Designing an antibody Fv against the HicA toxin

The target is HicA, the toxin of a Corynebacterium toxin-antitoxin system.

Target sequence (residues cited without a prefix): MTRGFPTCSYKKIERIVRKYAGDPLRCNGSHCTYESPLNGKRFTLPKRAKDFKTHTVRKILVKDLGLSVEQAIQEVS

Starting Fv (heavy chain H: and light chain L:, each numbered sequentially): VH: EVQLVQSGAEVKKPGSSVKVSCKASGYTEIYLFFHWVRQAPGQGLEWIGEIVNQTLFIKYNQKFKDRATLTVDKSTSTAYMELSSLRSEDTAVYYCARYVISPNGWYLDVWGQGTLVTVSS VL: DIQMTQSPSSVSASVGDRVTITCKASQSIRNRLAWYQQKPGKSPKLLIYKAHNLASGVPSRFSDSGSGTDFTLTISSLQPEDFATYFCQQYLQRPRTFGGGTKVEIK

The two are predicted to dock like this:
Amino acid sequence: MTRGFPTCSYKKIERIVRKYAGDPLRCNGSHCTYESPLNGKRFTLPKRAKDFKTHTVRKILVKDLGLSVEQAIQEVS
Amino acid sequence: EVQLVQSGAEVKKPGSSVKVSCKASGYTEIYLFFHWVRQAPGQGLEWIGEIVNQTLFIKYNQKFKDRATLTVDKSTSTAYMELSSLRSEDTAVYYCARYVISPNGWYLDVWGQGTLVTVSS
Amino acid sequence: DIQMTQSPSSVSASVGDRVTITCKASQSIRNRLAWYQQKPGKSPKLLIYKAHNLASGVPSRFSDSGSGTDFTLTISSLQPEDFATYFCQQYLQRPRTFGGGTKVEIK
């Protein structure tokens, strides 16, 4: 369910990810790997010009980063 | 300002368990990241594990995985560390600490006052 | 596990001296290093995080240099309140590990 999630630019998603996870552990080309302290997961955020689609925004913020759905919606609005 | 207040010193016999509390106050963050670290007399600091308030994500140092239990009471903002099957080498000051999360990373910036646990026969 | 090796274990110094403490990681920790100060009977206090960033309220006489595996904490002019034990810590991976500490004592 992506209800309540907008599309988002890479820049906005990166800012939110860094707010909770800090600097990436490493970057290989356009792909930077982060570790979230909320769930201990490591995940990759690809740099790109096109906005992320709504379901991808939800996946990154909720599944990968570990925010609650409510908190994730608050961050993107 | 954030404060972490720990329970008082304890004297325990080998083979028993101890449960140390750590009450957080003065915070505005939704997510609280509790870490537990101990310091034996004349020794350095040793990380026991971590627990996240809202997600209840828990990670243990493998050395303690079979004996340590971390919990959180959300209603009181109190974290607990229980260590079972105590041995004399578990004699130490036990600290809780909070990670600060920022765009520049995360690190332990607020520490409780410490709880001395003495294990003696 | 990443081992953190501090040296020296102790140093005798006078007020005004320059004090240098080293910390070596058994593998690269990039910049995920913190330094703590601990006075007798007190909990540790954060001095430096992410290798080179002074924590709020920490005097500028404290600095860090290095990256990867070799790091150095420098106190440019030792003050009476700086007599304490100093620990490095890596937070790149779990378990989080600390150096053995360096006790800075009055000469």

All structures and outcomes here are computed, so each gain or loss in binding is a prediction rather than a measurement.

1. What happens when H:Y31S, H:F33Y, H:W106G and L:K50R are made together? Prediction: the mutant ranks far worse than the starting design, which is the first baseline. In that baseline, H:Tyr31 lies against Tyr20, Leu38 and Leu67 and hydrogen-bonds to the Ser68 backbone. H:Phe33 covers Pro37 and Leu38, H:Trp106 meets Pro37 and the Ala21 backbone, and L:Lys50 forms a salt bridge with Asp23. The mutant cannot be placed reliably on the target. Removing two large aromatic side chains is a plausible cause, but no single change can be blamed.

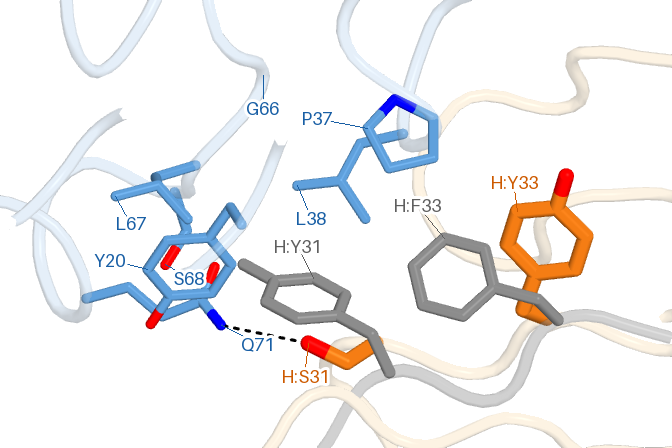
H:Y31S and H:F33Y near Tyr20, Pro37, Leu38 and Leu67, with old side chains in gray, new ones in orange and target residues in blue. Dashes in these pictures mark polar contacts in a single prediction; the text follows the consensus of the predictions, so the two can differ.

2. How do H:F57L, H:P103N, H:W106Q and L:R94N fare as a set? Prediction: this combination ranks worse. H:Phe57 spans Leu38, Asn39 and Gly40, whereas leucine reaches only Asn39. H:Gln106 merely grazes Pro37, and L:Asn94 gives up the salt bridge to Glu35. H:Asn103 adds a hydrogen bond to the Lys19 backbone, H:Lys59 pairs with Glu35, and L:Arg32 takes over the Asp23 salt bridge from L:Lys50, but these gains apparently do not cover the losses.

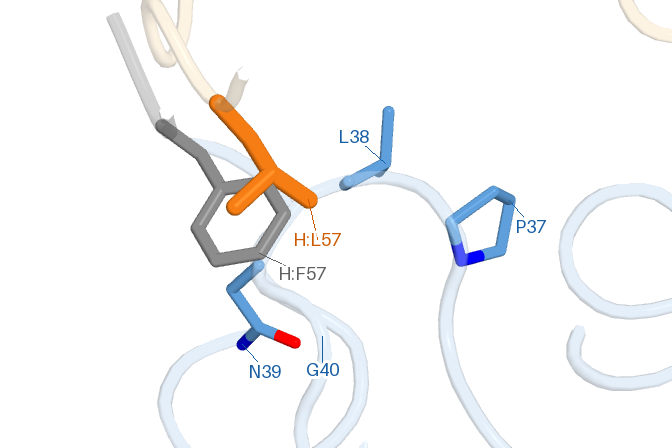
H:F57L beside Leu38, Asn39 and Gly40.

3. What does H:F57T do alone? Prediction: it ranks worse than the baseline. Threonine keeps the contact with Asn39 and hydrogen-bonds to the Leu38 backbone, but the ring's packing against Leu38 and Gly40 is gone, and H:Ile101 leaves Pro37. This target loop seems better served by a broad, flat side chain than by an extra hydrogen bond.

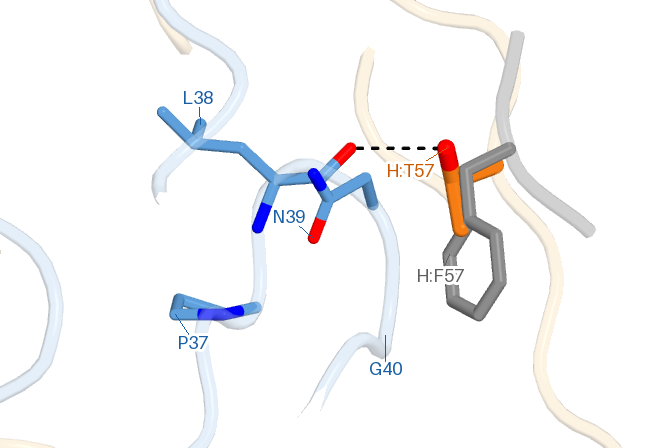
H:F57T at the target loop from Pro37 to Gly40.

4. How does L:N31T compare? Prediction: the ranking is about the same. Neither asparagine nor threonine makes a lasting contact with the target from this CDR-L1 position, which probably explains the indifference.

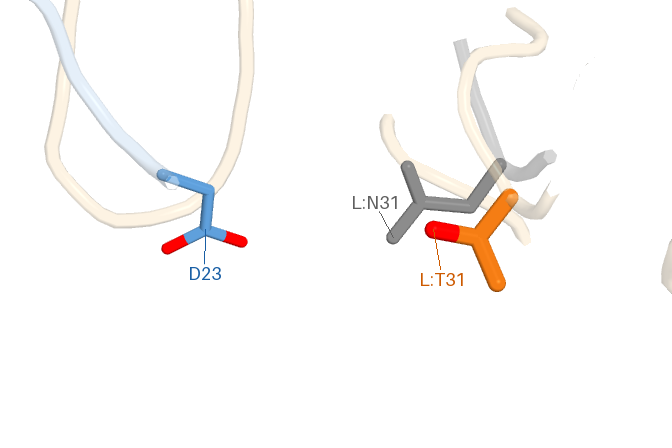
L:N31T with the target's Asp23.

5. What follows from H:S102G in CDR-H3? Prediction: the mutant is roughly level with the baseline. H:Ser102 only brushes Arg18 and Gly22, so there seems little to lose. Glycine forms a backbone-to-backbone hydrogen bond with Lys19, with no evident benefit.

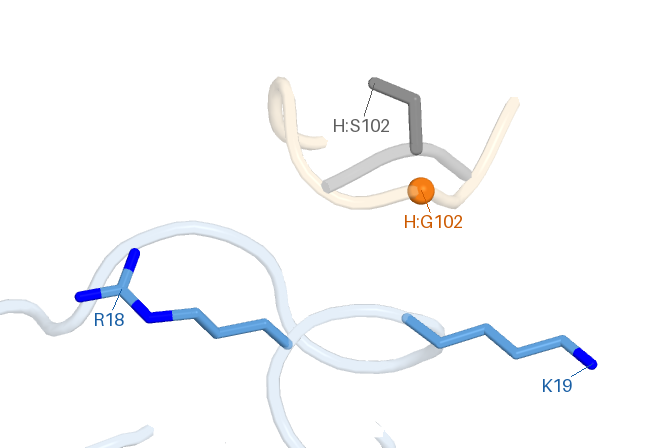
H:S102G near Arg18 and Lys19.

6. Where does L:R96T in CDR-L3 place? Prediction: about even with the baseline. The arginine's faint contact with Glu35 disappears and the binder shifts on the target. H:Lys59 gains a salt bridge to Glu35, and L:Arg32 trades its hydrogen bond to the Asp23 backbone for a salt bridge. Meanwhile H:Ile101 loses Pro37 and H:Trp106 loses its bond to Ala21. The gains and losses may cancel.

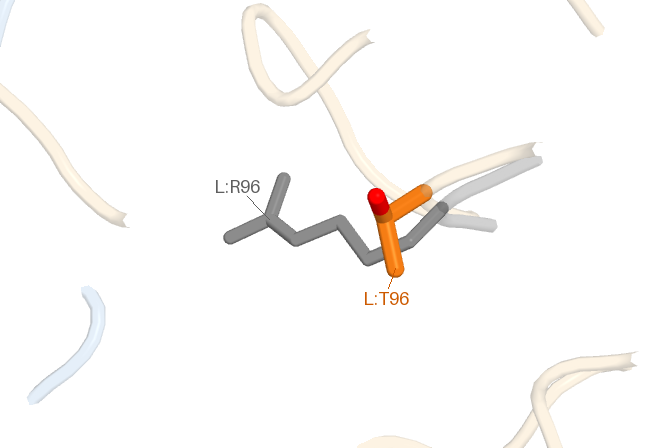
L:R96T, with the old binder laid onto the new pose and no target residue close enough to draw.

7. What is the effect of H:F33W in CDR-H1? Prediction: the design ranks worse. Like phenylalanine, tryptophan rests on Pro37 and Leu38, and it adds a hydrogen bond to the Pro37 backbone. These contacts do not explain the drop, though the larger ring may crowd the site.

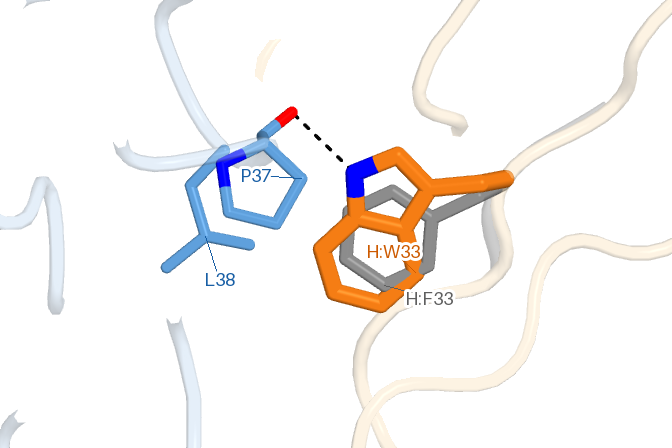
H:F33W against Pro37 and Leu38.

8. What is the effect of H:F33I? Prediction: this mutant ranks better and becomes the baseline. Isoleucine keeps Pro37 but no longer reaches Leu38, and H:Ile101 also comes off Pro37, so the gain does not come from added contacts. Taken with the tryptophan result, it suggests that a compact hydrophobic side chain fits beside this proline more easily than an aromatic ring.

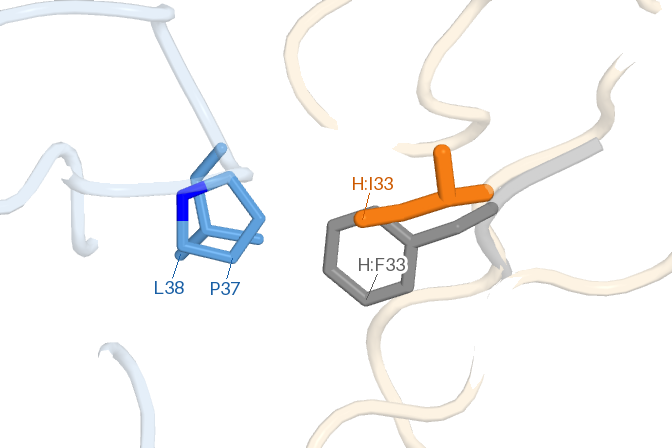
H:F33I against Pro37 and Leu38.

9. How does H:F57Y fare in CDR-H2? Prediction: the ranking hardly moves, and the change is not kept. Tyrosine covers Leu38, Asn39 and Gly40 just as phenylalanine does. The ring appears to do the work, with the hydroxyl simply tolerated.

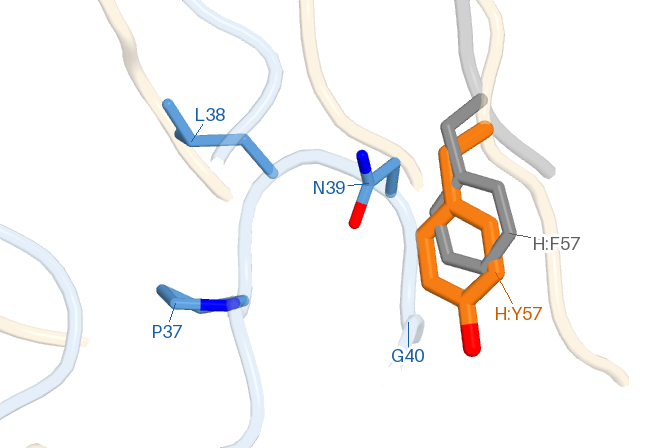
H:F57Y beside Leu38, Asn39 and Gly40.

10. What comes of combining H:F34I, H:F57Y, H:Y99L and L:L92Y? Prediction: the set ranks better, and all four changes enter the baseline. H:Leu99 packs against Pro37, where tyrosine had no stable contact. L:Leu92 only skimmed Leu25, Glu35 and Arg42, but L:Tyr92 settles on Leu25 and hydrogen-bonds to Arg42 through its own backbone. H:Ile101 regains Pro37, and L:Arg32 adds contact with Leu25 and a salt bridge to Asp23. H:Ile34, like the phenylalanine it replaces, has no steady partner on the target, and H:F57Y was neutral alone. The new packing from the two CDR3 loops is thus the likeliest explanation, although neither change is tested separately.

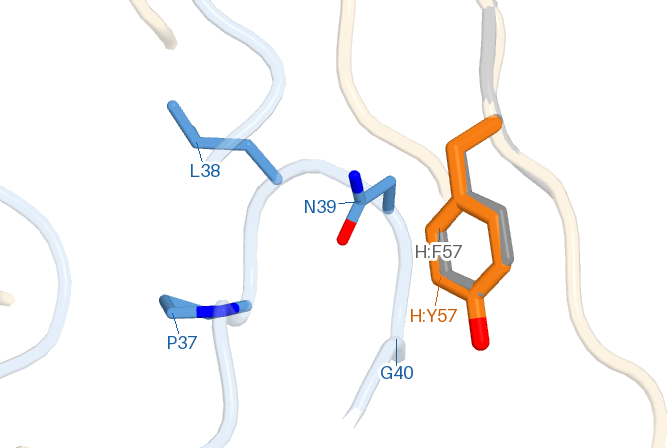
H:F57Y at the target loop from Pro37 to Gly40.

11. What about H:Y57W, H:S102R, H:N104D and L:K50S together? Prediction: they leave the ranking about where it was. H:Trp57 loses Leu38 but still covers Asn39 and Gly40, and it bonds to the Asn39 backbone. H:Arg102 and H:Asp104 remain on the fringe of the interface. L:Ser50 drops the salt bridge to Asp23, while H:Tyr31 and L:Arg32 lose hydrogen bonds to the backbones of Ser68 and Pro24, respectively. These polar links may be dispensable, or their loss may be offset by another change.

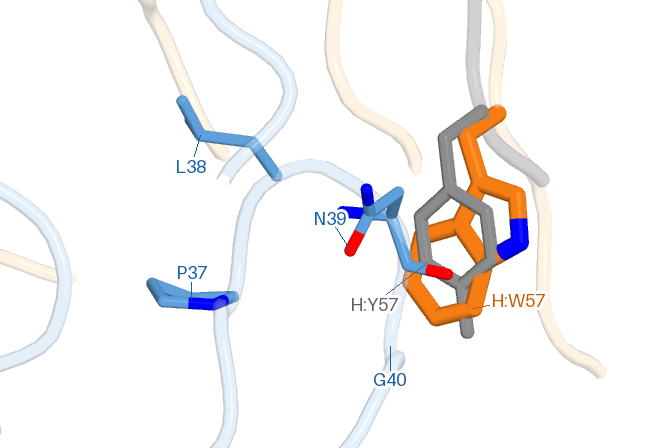
H:Y57W beside Leu38, Asn39 and Gly40.

12. How does the design respond to H:G105N? Prediction: there is no clear difference. Glycine lightly touches Gly22 and Asp23, and asparagine only Gly22. Elsewhere, H:Thr55 gains packing with Leu38 and H:Trp106 with Ala21, while H:Ile30 leaves Gln71 and L:Arg32 loses its salt bridge, in what looks like an even trade.

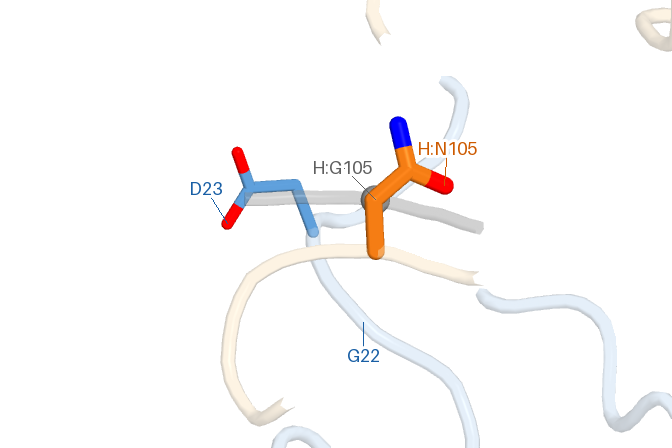
H:G105N near Gly22 and Asp23.

13. Where does H:S102V place? Prediction: it roughly ties with the baseline. Valine grazes Arg18 and Gly22 as serine does. Together with the glycine and arginine mutants, this suggests that the side chain here matters little.

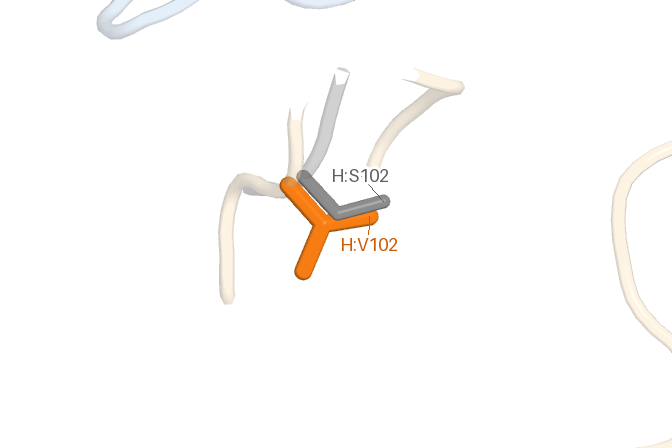
H:S102V, with no target residue near enough to be drawn.

14. What does L:R30M do in CDR-L1? Prediction: the mutant ranks about the same. Methionine preserves the packing against Arg26 but not the hydrogen bond to the Leu25 backbone. Neither that bond nor the positive charge seems essential.

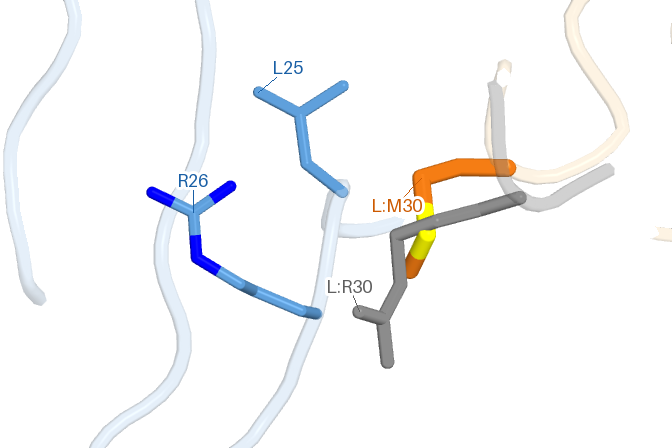
L:R30M beside Leu25 and Arg26.

15. How do H:Y31I, H:Y57T, H:G105Y and L:R94N fare together? Prediction: the result ranks far worse. H:Ile31 holds Tyr20 and Leu38 but loses Leu67 and the bond to Ser68. H:Thr57 retains only Asn39, H:Tyr105 finds no lasting contact, and L:Asn94 forfeits the Glu35 salt bridge. L:Arg30 and L:Arg32 also lose contacts, while H:Gln54 gains a hydrogen bond to Gln71. Disturbing several anchors at once probably accounts for the large drop, though only threonine at H:57 has been seen to hurt alone.

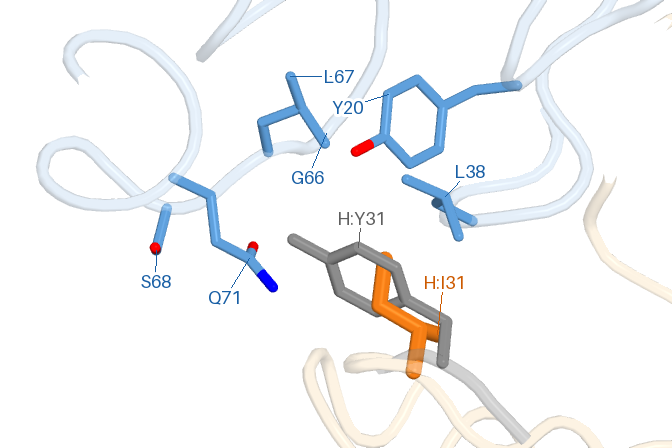
H:Y31I among Tyr20, Leu38, Leu67 and Ser68.

16. What follows from H:W106N in CDR-H3? Prediction: it ranks better and is carried into the baseline. H:Trp106 bonded to the Ala21 backbone and, by this stage, leaned on Glu35. Asparagine instead bonds to the Tyr20 backbone and sits against Pro37. H:Thr55 gains packing with Leu38, while H:Leu99 and H:Ile101 come off Pro37 and L:Arg30 eases away from Arg26. A short amide may suit the backbone at this helix end better than a bulky ring. Smaller is not necessarily enough: glycine and glutamine here both appeared in mutants that ranked worse, albeit with other changes.

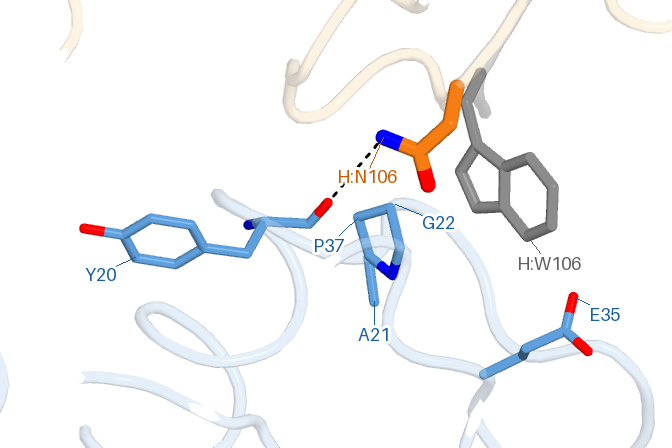
H:W106N among Tyr20, Ala21, Glu35 and Pro37.

17. How does L:R30Y compare? Prediction: the ranking is essentially unchanged. L:Arg30 now only brushes Leu25 and Arg26. Tyrosine packs against Arg26, but that contact seems to add little.

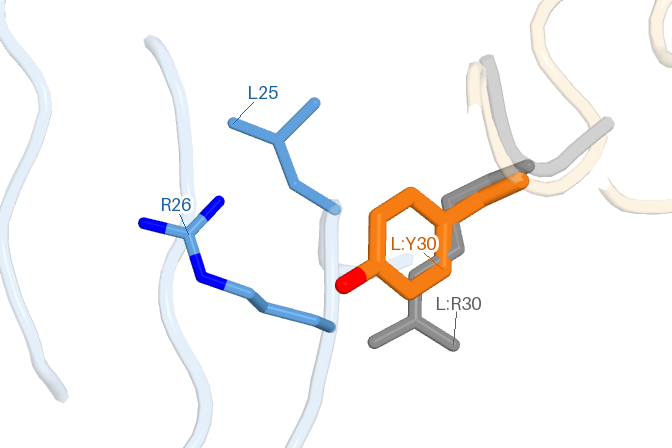
L:R30Y beside Leu25 and Arg26.

18. What happens with L:R30I? Prediction: the mutant comes out about level with the baseline. Isoleucine replaces the arginine's light contacts with packing against Leu25. Methionine, tyrosine and isoleucine all match arginine here, which points to a permissive position.

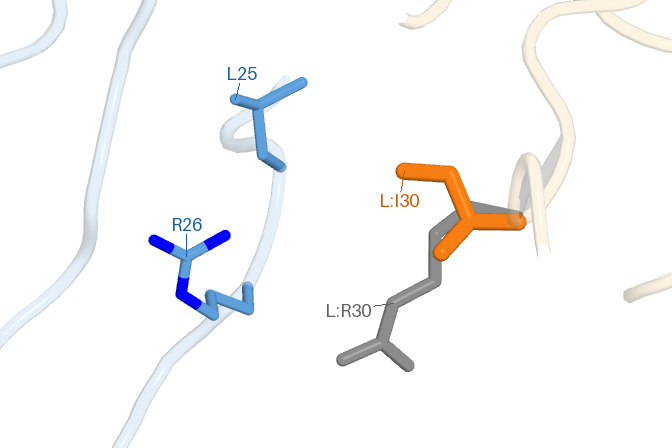
L:R30I beside Leu25 and Arg26.

The best design overall is mutant 16, which carries H:F33I, H:F34I, H:F57Y, H:Y99L, H:W106N and L:L92Y. It ranks far better than the start in predicted binding, and its interface is modelled with confidence.

Final sequence: VH: EVQLVQSGAEVKKPGSSVKVSCKASGYTEIYLIIHWVRQAPGQGLEWIGEIVNQTLYIKYNQKFKDRATLTVDKSTSTAYMELSSLRSEDTAVYYCARLVISPNGNYLDVWGQGTLVTVSS VL: DIQMTQSPSSVSASVGDRVTITCKASQSIRNRLAWYQQKPGKSPKLLIYKAHNLASGVPSRFSDSGSGTDFTLTISSLQPEDFATYFCQQYYQRPRTFGGGTKVEIK

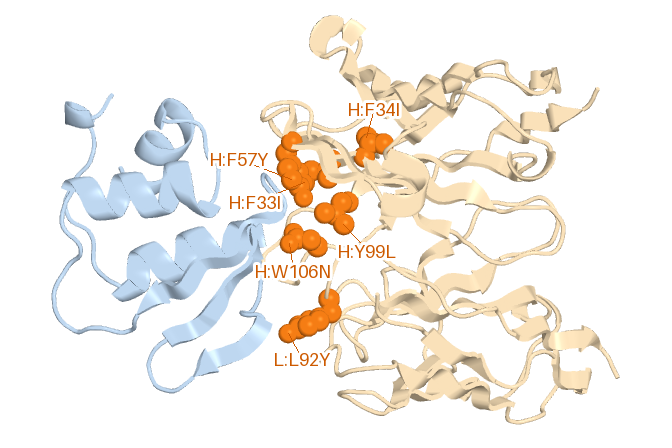
The whole final complex, with the target in pale blue, the binder in pale orange and side chains that differ from the start as orange spheres.

The predictions favor a binder that surrounds the target's Pro37 to Gly40 loop with side chains of matching size. That means compact, hydrophobic H:Ile33 on Pro37, H:Val52 and H:Thr55 on Leu38, and an aromatic ring at H:57 along the loop. Beside it, H:Tyr31 spans Tyr20, Leu38 and Leu67, H:Ile101 rests on Tyr20, and the short amide of H:Asn106 touches Pro37 while bonding to the Tyr20 backbone.

In the light chain, the favored design places L:Tyr92 on Leu25, with hydrogen bonds to Arg26 and Arg42. Basic residues face the target's acidic ones: L:Arg94 pairs with Glu35, and L:Lys50 and L:Arg32 engage Asp23, although the lysine appears replaceable. Positions L:30, L:31 and H:102 tolerate the changes tried.

The predictions disfavor tryptophan at H:33 and threonine at H:57, even though each adds a hydrogen bond. Less certainly, since the evidence comes from combined changes, they also argue against shrinking H:Tyr31 or removing the charge of L:Arg94.